Biochemist: The target is a C2H2-type domain-containing protein from Methanosarcina: MFIKAHCPVCGTDVYHNIRLHALEHLHFEGEKEVCRYTVESIEVADTLTEEELVRNVLQGLERIIHDGIEVKVLAGILKENYGITGICCRELIERIQLELDMYCPDRKRLYFVDPEEPGEKESFC

The starting design is an 87-residue minibinder: SSERRISAYKSQLEKLAKKFQKKYPNADVKVNFPGSDGNKFELEITRDPDDEPDDDDDDDFDFDFFDFDLIDVLIELLAAILLLLKQ

Modelled complex:
Amino acid sequence: MFIKAHCPVCGTDVYHNIRLHALEHLHFEGEKEVCRYTVESIEVADTLTEEELVRNVLQGLERIIHDGIEVKVLAGILKENYGITGICCRELIERIQLELDMYCPDRKRLYFVDPEEPGEKESFC
Amino acid sequence: SSERRISAYKSQLEKLAKKFQKKYPNADVKVNFPGSDGNKFELEITRDPDDEPDDDDDDDFDFDFFDFDLIDVLIELLAAILLLLKQ
């Protein structure tokens, strides 16, 4: 699982590939369901710069996204194949969009700025 | 310093907890930082099991849009805070 460590003092971002050991306990307090996650330990297996992480992901995506891709599908691939979820996933998708010259006019699908595709959108915002 | 970094991540955690409550308006999210041990960080989510999540409303790039498991995201932020505290 990758976690972005943002240094708000220096602005440097790194991604830690961590192994998280947490206990999940589910119980009821009256009619309400209470789910408690207790973190027992955390271990850093690897640390990457944003550029290194992006490069690794882009190499794996080139075979999959040549026709564009739905954002939900891309997020699923990042979760399943790279362990990237949550905030890291959103920020990485935005970075991938910039690196591959893609855009998301409908908030649902990434399109290439490829003249072969009829998907040249004129609406921006 | 480490205190500034921890404070910044706590602020991000609070922002995300508010997003979670927007998706699950009858839920409550508590983050517990037990004072004497680094292994007792807890995330506690209380909700009515009969409540259905509010499954529409934000069409932005927010986590509601991705249909993520927001619990995993909250756990990620807790893990980041714990990692900084161990430094």
């Amino acid at each position: 699982m990758f976690i972005k460590a943002h240094c708000p003092v220096c602005g440097t971002d790194v991604y830690h590939n961590i192994r998280l050991h947490a206990l999940e306990h589910l119980h009821f307090e009256g009619e309400k369901e209470v789910c408690r996650y207790t973190v027992e330990s955390i271990e850093v297996a690897d640390t990457l710069t944003e550029e290194e992480l992006v490069r690794n992901v882009l190499q794996g995506l080139e075979r999959i996204i040549h026709d564009g891709i739905e954002v939900k599908v891309l997020a699923g691939i990042l979760k399943e194949n790279y362990g990237i979820t949550g905030i890291c996933c959103r920020e990485l998708i935005e970075r991938i969009q910039l690196e591959l010259d893609m855009y998301c006019p409908d908030r649902k699908r990434l399109y290439f700025v490829d003249p072969e595709e009829p998907g040249e959108k004129e609406s921006f915002c | 310093s480490s205190e500034r970094r921890i404070s910044a991540y706590k602020s991000q955690l609070e922002k995300l907890a508010k997003k979670f409550q927007k998706k699950y308006p009858n839920a409550d999210v508590k983050v517990n930082f037990p004072g004497s041990d680094g292994n007792k960080f807890e995330l506690e989510i209380t909700r009515d099991p009969d409540d259905e999540p509010d499954d529409d409303d934000d069409d932005d790039f927010d986590f509601d849009f991705f249909d993520f498991d927001l619990i995993d995201v909250l756990i990620e932020l807790l893990a980041a805070i714990l990692l900084l505290l161990k430094q």

Where do they meet?

Structural biologist: The binder's second strand, Phe41 to Arg47, pairs with the target's Glu33 to Val39. Its second helix covers target residues including Ile3, Leu20, Tyr37 and Ile42, and an aromatic loop reaches the target's Val71, Arg90 and Ile93. Every structure and effect on binding here is computed, not measured. Each step edits the best design so far, the parent.

Biochemist: We begin with Asp67Phe + Val73Met + Glu76Gly + Leu83Gln. On the target, Asp67 touches Lys72, Val73 touches Gly86, Glu76 hydrogen-bonds to Thr85, and Leu83 rests on His16, Ile42 and Val44. How does recognition change?

Structural biologist: It is predicted to worsen, with no reliable bound structure. Glycine may weaken the helix, and glutamine brings a polar group to a largely greasy patch, but the effects cannot be separated.

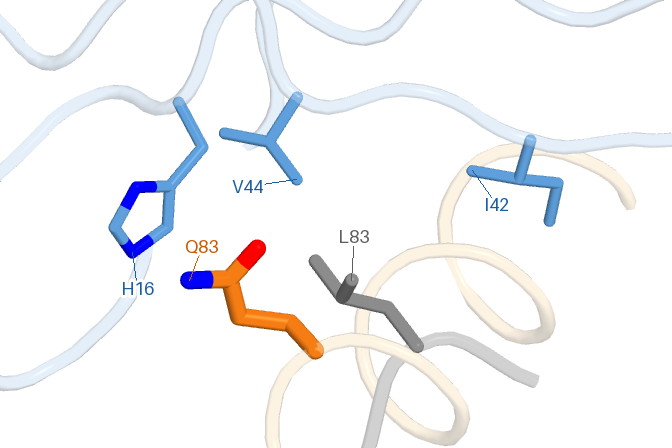
Leu83Gln beside the target's His16, Ile42 and Val44, with the old side chain gray, the new one orange and target residues blue. Throughout, dashed lines are the polar contacts of just the one model drawn; only those that persist from model to model count as bonds in the text.

Biochemist: Next is Arg4Tyr + Tyr9His + Asp72Lys + Leu83Gln. Besides Leu83, the old residues do little: Arg4 has no lasting partner, while Tyr9 and Asp72 graze the target's Lys4 and Lys79 respectively. Is this beneficial?

Structural biologist: No, it is predicted to be detrimental, and the placement is again uncertain. Gln83 is a shared suspect, though Lys72 might also repel the target's Lys79.

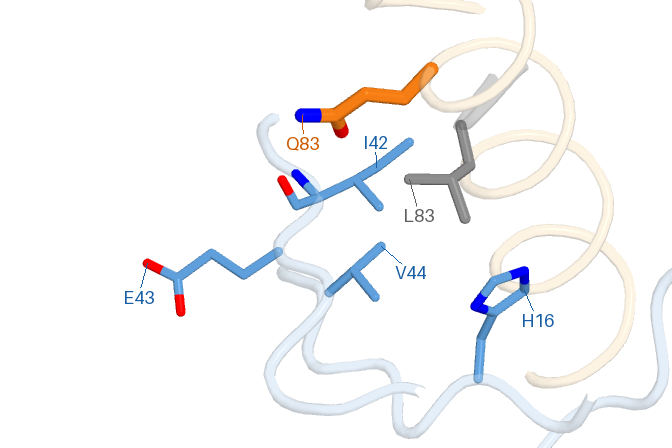
Leu83Gln with the target's His16, Ile42, Glu43 and Val44.

Biochemist: Does Thr46Arg + Phe61Asp + Ala79Leu + Leu83Tyr make the binder less effective? Thr46 lies against the target's Lys32 and Val34, Phe61 brushes its Arg107, Ala79 meets its Leu20, and Leu83 sits as before.

Structural biologist: Yes, less effective in the prediction, with no trustworthy arrangement. Larger side chains at 46, 79 and 83 could crowd the interface.

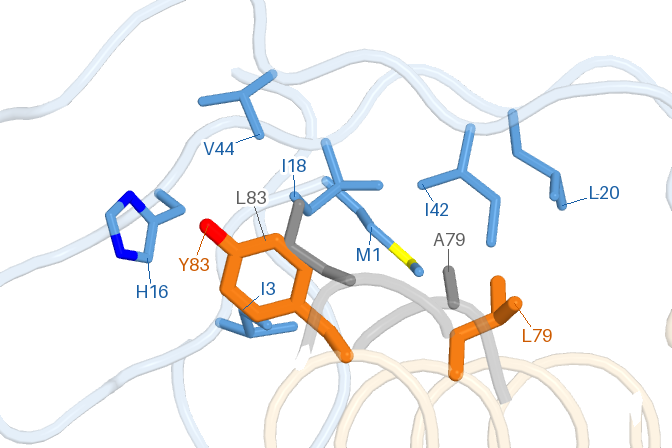
Leu83Tyr and Ala79Leu among the target's Ile3, His16, Leu20 and Ile42.

Biochemist: The binder's Lys86 only skims the target's Ile42. Where does Lys86Leu land relative to the parent?

Structural biologist: On par, as modelled, so the parent stays. Leucine also just skims Ile42, probably too peripheral for its hydrophobicity to help.

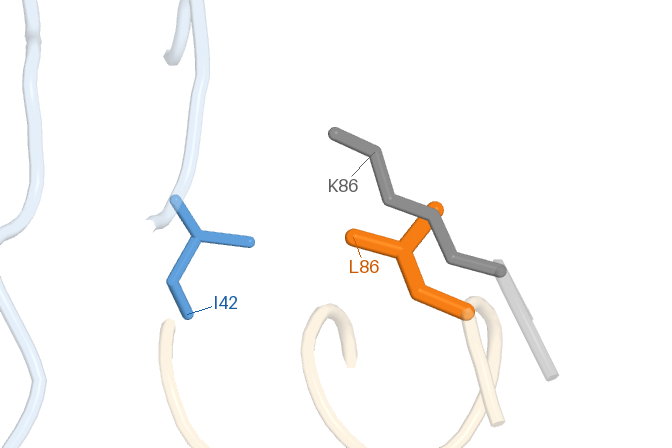
Lys86Leu next to the target's Ile42.

Biochemist: Ile45 pairs backbone to backbone with the target's Cys35, and Phe61 brushes its Arg107. What does Ile45Asp + Phe61Ile do to the bound state?

Structural biologist: It is predicted to be strongly destabilised, leaving no dependable structure. Aspartate suits strands poorly and is costly to bury, so it may upset the pairing, though Ile61 could contribute.

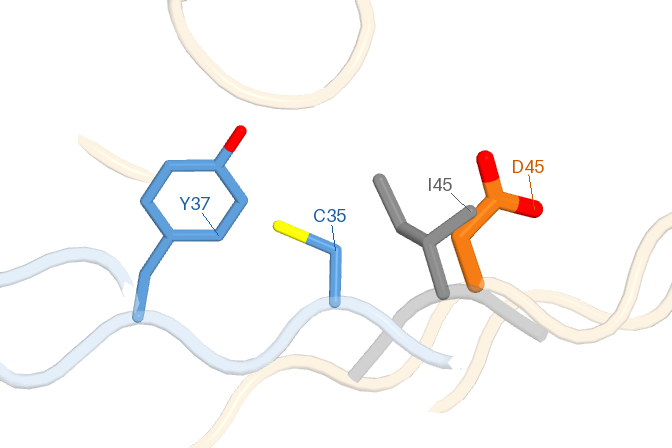
Ile45Asp near the target's Cys35 and Tyr37.

Biochemist: How does Thr46Phe alone alter recognition, given that the threonine contacts the target's Lys32 and Val34?

Structural biologist: Predicted recognition worsens, and the binder cannot be placed with confidence. Together with the arginine variant, this suggests that a compact, strand-favoring residue fits better than a bulky one.

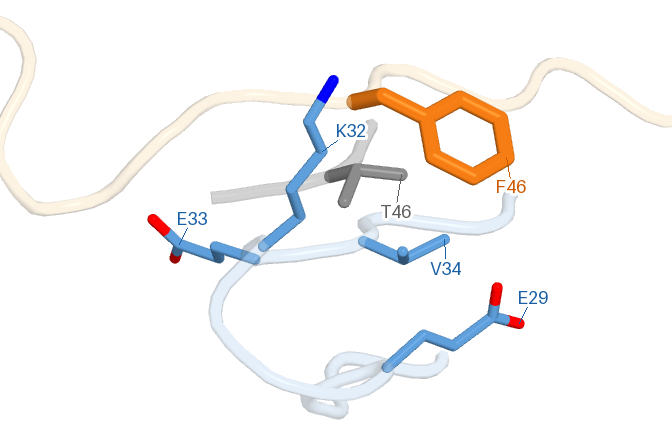
Thr46Phe with the target's Lys32, Glu33 and Val34.

Biochemist: The loop's Phe66 sits on the target's Val71, Arg90 and Ile93. Can Phe66Tyr be regarded as beneficial?

Structural biologist: Yes, the prediction improves, and this becomes the parent. Tyrosine keeps the same partners, and its hydroxyl may suit a patch mixing hydrocarbon with charge. Elsewhere, the binder's Glu76 and Lys86 gain hydrogen bonds to target backbone while other polar contacts disappear, so the cause is unclear.

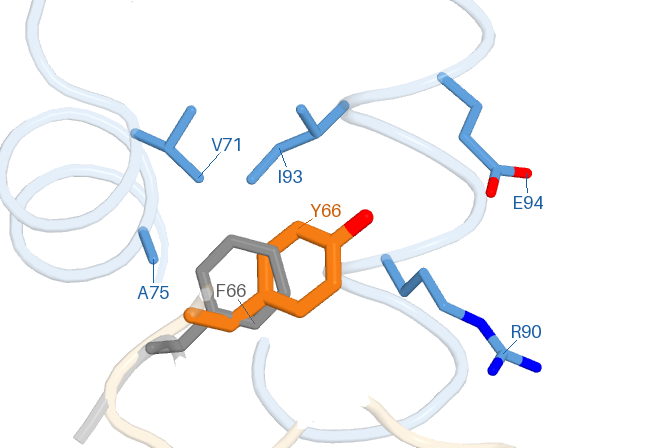
Phe66Tyr beside the target's Val71, Arg90 and Ile93.

Biochemist: Asp48 lies close to a like charge, the target's Glu31. Does Asp48Thr make the binder less effective?

Structural biologist: Yes, binding is expected to weaken. Threonine removes the apparent repulsion but makes only glancing contact with the target's Lys32. Perhaps an acid near that lysine is worth more than the repulsion costs.

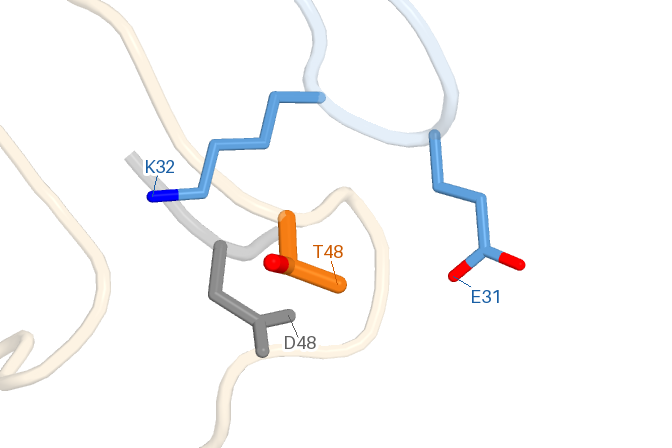
Asp48Thr near the target's Glu31 and Lys32.

Biochemist: Now Phe41Met + Phe61Met + Ala79Gly + Gln87Ile. On the target, Phe41 pairs with and leans on Val39, Phe61 now rests on Ile87, Ala79 meets Leu20, and Gln87 grazes His16. Where does this land?

Structural biologist: Below the parent in predicted binding. Met41 keeps the backbone bond but loses the packing, Met61 leaves the target's Ile87, and Gly79 hardly reaches Leu20. The binder's Ile87 still only grazes His16. The accumulated loss of hydrophobic contact is a plausible cause.

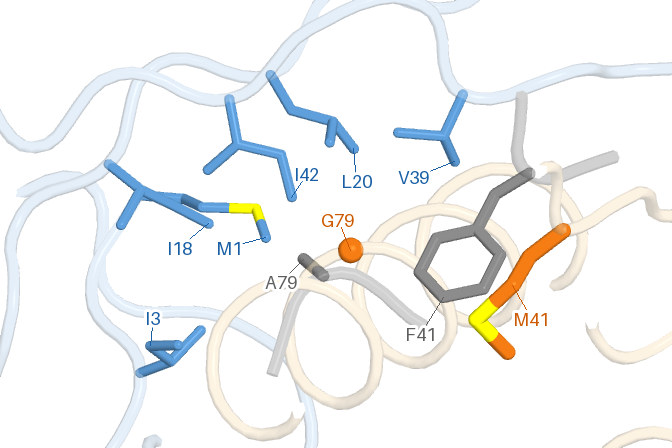
Phe41Met and Ala79Gly with the target's Leu20, Val39 and Ile42.

Biochemist: Pro34 has no regular partner, and Pro49 touches the target's Phe28. How does Pro34Asp + Pro49Leu affect the bound state?

Structural biologist: It is predicted to be stabilised, and both edits are kept. Leu49 reaches the target's Phe28 and Glu33, and neighboring Asp48 gains a salt bridge with its Lys32. Replacing proline may let the strand's end settle. Asp34 stays out of contact, but an indirect contribution remains possible.

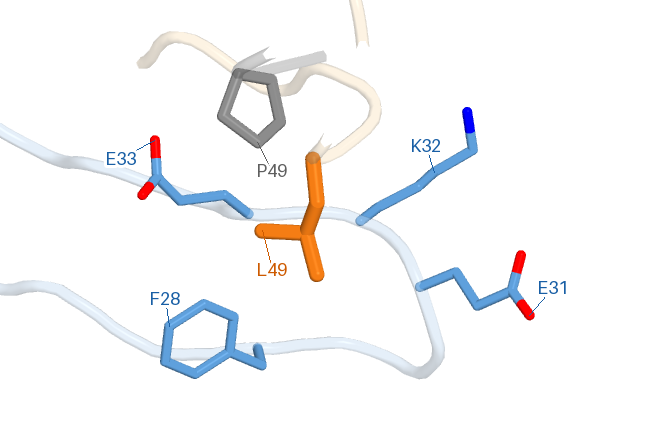
Pro49Leu beside the target's Phe28, Glu31, Lys32 and Glu33.

Biochemist: The binder's Arg5 forms a salt bridge with the target's Asp13 but presses against its positively charged Lys4. How does Arg5His alter recognition?

Structural biologist: Predicted recognition is essentially unchanged, so arginine stays. Histidine contacts the target's Lys4 and Ala5 and hydrogen-bonds to Asp13. Losing an attraction and a repulsion together may cancel out.

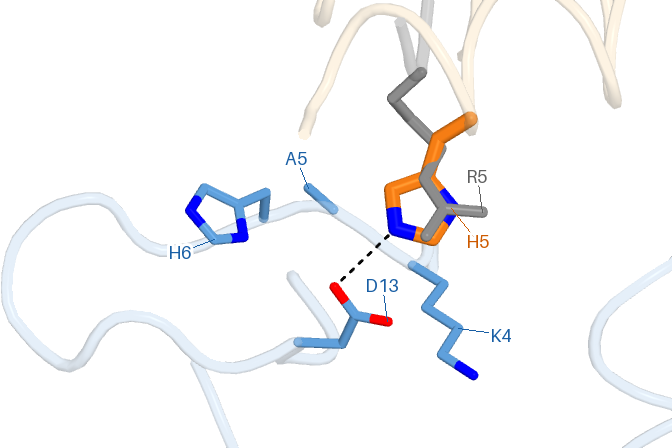
Arg5His with the target's Lys4, Ala5 and Asp13.

Biochemist: Phe41 pairs with the target's Val39, while Glu42 lies on its Arg36 and hydrogen-bonds to its Thr38. Is Phe41Ile + Glu42Thr beneficial?

Structural biologist: No, it is predicted to be highly detrimental. Both new residues make only faint contact, and both hydrogen bonds go. Isoleucine and threonine generally favor strands, but that apparently cannot replace the original fit.

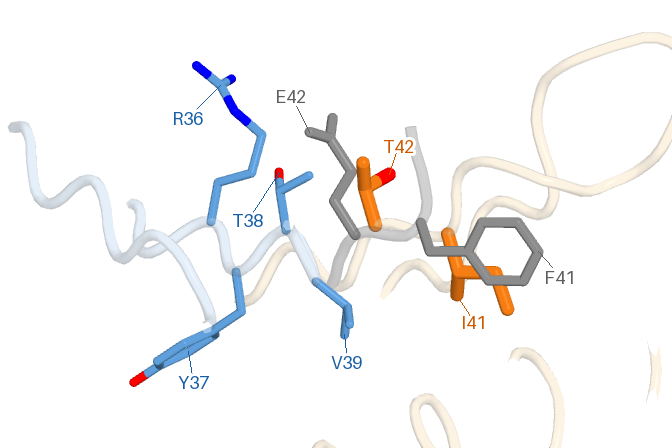
Phe41Ile and Glu42Thr opposite the target's Arg36 to Val39.

Biochemist: Consider Asp51Glu + Asp60Glu + Asp72Glu + Leu82Ala. None of these aspartates holds the target steadily, whereas Leu82 packs against its Val39 and Ile42. Is the binder less effective?

Structural biologist: No, it is predicted to be more effective, and becomes the parent. Glu60 forms a salt bridge with the target's Arg107, and Glu72 with its Lys79, probably thanks to glutamate's extra methylene. Glu51 finds no partner and Ala82 gives up most of the packing, so not every edit necessarily helps.

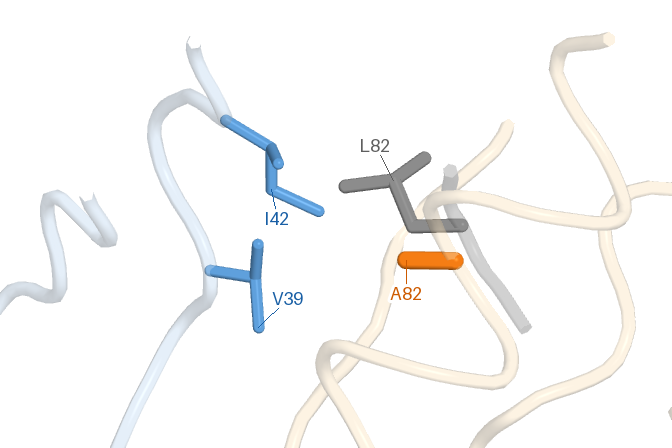
Leu82Ala next to the target's Val39 and Ile42.

Biochemist: Where does Ser1Asn + Glu42Tyr + Ile75Asn + Leu84His land? On the target, Ser1 brushes His6, Glu42 engages Arg36 and Thr38, Ile75 rests on Tyr37, and Leu84 on Ala5.

Structural biologist: Far below the parent, as computed. Asn1 contacts His6 and His84 stays on Ala5, but Tyr42 lacks the hydrogen bond to Thr38, and Asn75 shifts from Tyr37 to Leu20. Losing that bond and putting an amide on a hydrophobic surface could both hurt.

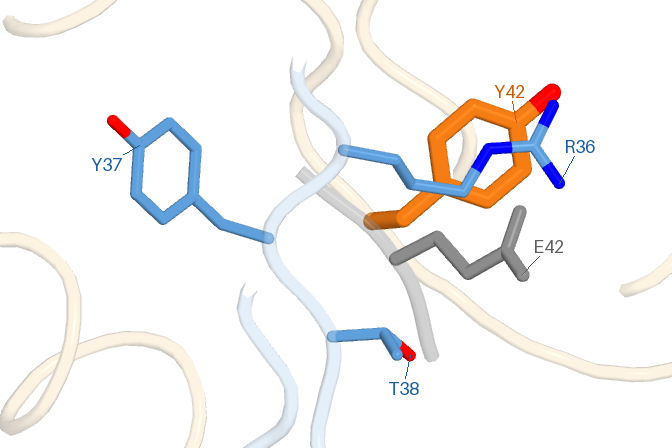
Glu42Tyr opposite the target's Arg36, Tyr37 and Thr38.

Biochemist: Phe65 has no consistent target contact in this parent. What is the impact of Phe65Lys on the bound state?

Structural biologist: Its predicted stability is about the same, and the edit is not kept. Lysine reaches the target's Val71 and Arg107, while other contacts come and go. The loop seems able to rearrange without net gain.

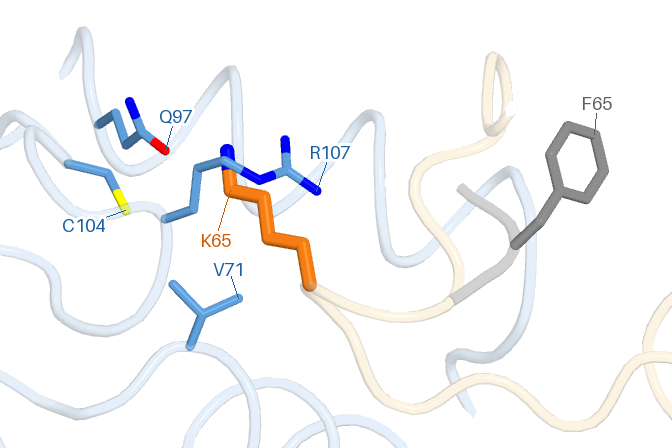
Phe65Lys near the target's Val71 and Arg107, with the old binder laid onto the new pose.

Biochemist: How does Ile45Leu + Leu49Glu + Ile75Pro + Ala79Phe alter recognition? On the target, Ile45 pairs with Cys35, Leu49 contacts Phe28 and bonds to the backbone of Glu31, Ile75 rests on Tyr37, and Ala79 on Leu20.

Structural biologist: It is predicted to worsen sharply, with no credible bound structure. Proline can break the helix, phenylalanine may overfill alanine's space, and Glu49 would face the target's Glu31 and Glu33. None can be singled out.

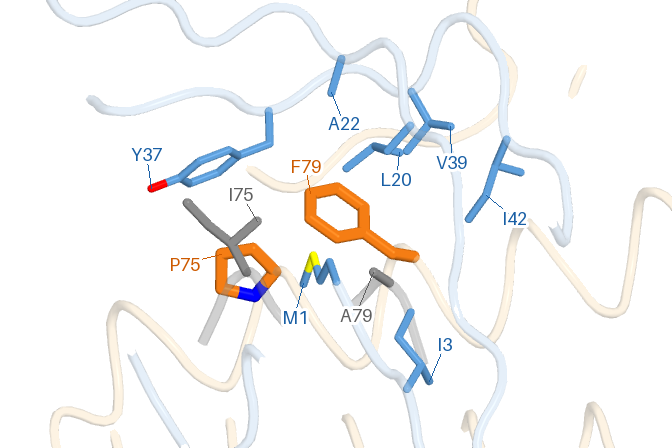
Ile75Pro and Ala79Phe among the target's Leu20, Tyr37 and Val39.

Biochemist: Which design is best overall?

Structural biologist: The one carrying Pro34Asp + Pro49Leu + Asp51Glu + Asp60Glu + Phe66Tyr + Asp72Glu + Leu82Ala. Its modelled interface is confident, and its predicted binding far better than at the start: SSERRISAYKSQLEKLAKKFQKKYPNADVKVNFDGSDGNKFELEITRDLDEEPDDDDDDEFDFDFYDFDLIEVLIELLAAIALLLKQ

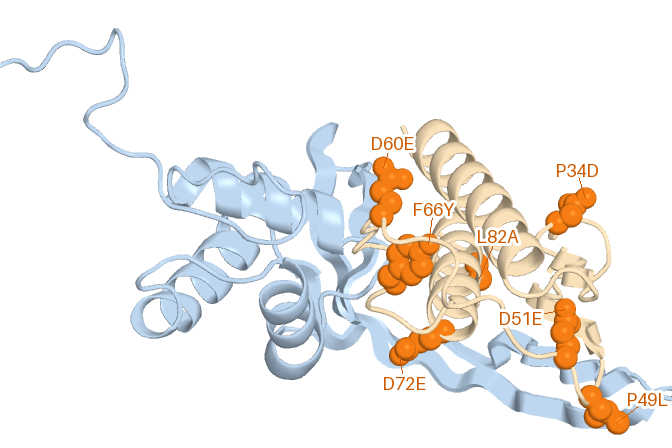
The whole final complex, target pale blue and binder pale orange, with side chains that differ from the start as orange spheres.

Biochemist: So what does this target want from a binder?

Structural biologist: The predictions favor an intact binder strand along the target's Glu33 to Val39. It carries Phe41 for packing, Glu42 for the hydrogen bond to the target's Thr38, Ile45, a compact Thr46 and an acidic Asp48, followed by Leu49 on the target's Phe28.

On the binder's helix, they favor hydrophobic Ile75 against the target's Tyr37, small Ala79 against its Leu20, and Leu83 by its His16 and Ile42. Glutamates at 60 and 72 reach the target's Arg107 and Lys79. Tyrosine is preferred at 66, although Phe63 ends up covering the target's Val71, Arg90 and Ile93. Binder positions 5, 65 and 86 tolerate the replacements tried.

The predictions argue against bulk at 46 and threonine at 48. On evidence from combined edits only, they also disfavor replacing Phe41, Glu42 or Ile45, resizing Ala79, placing polar residues at 75 or 83, and putting glycine or proline in the helix.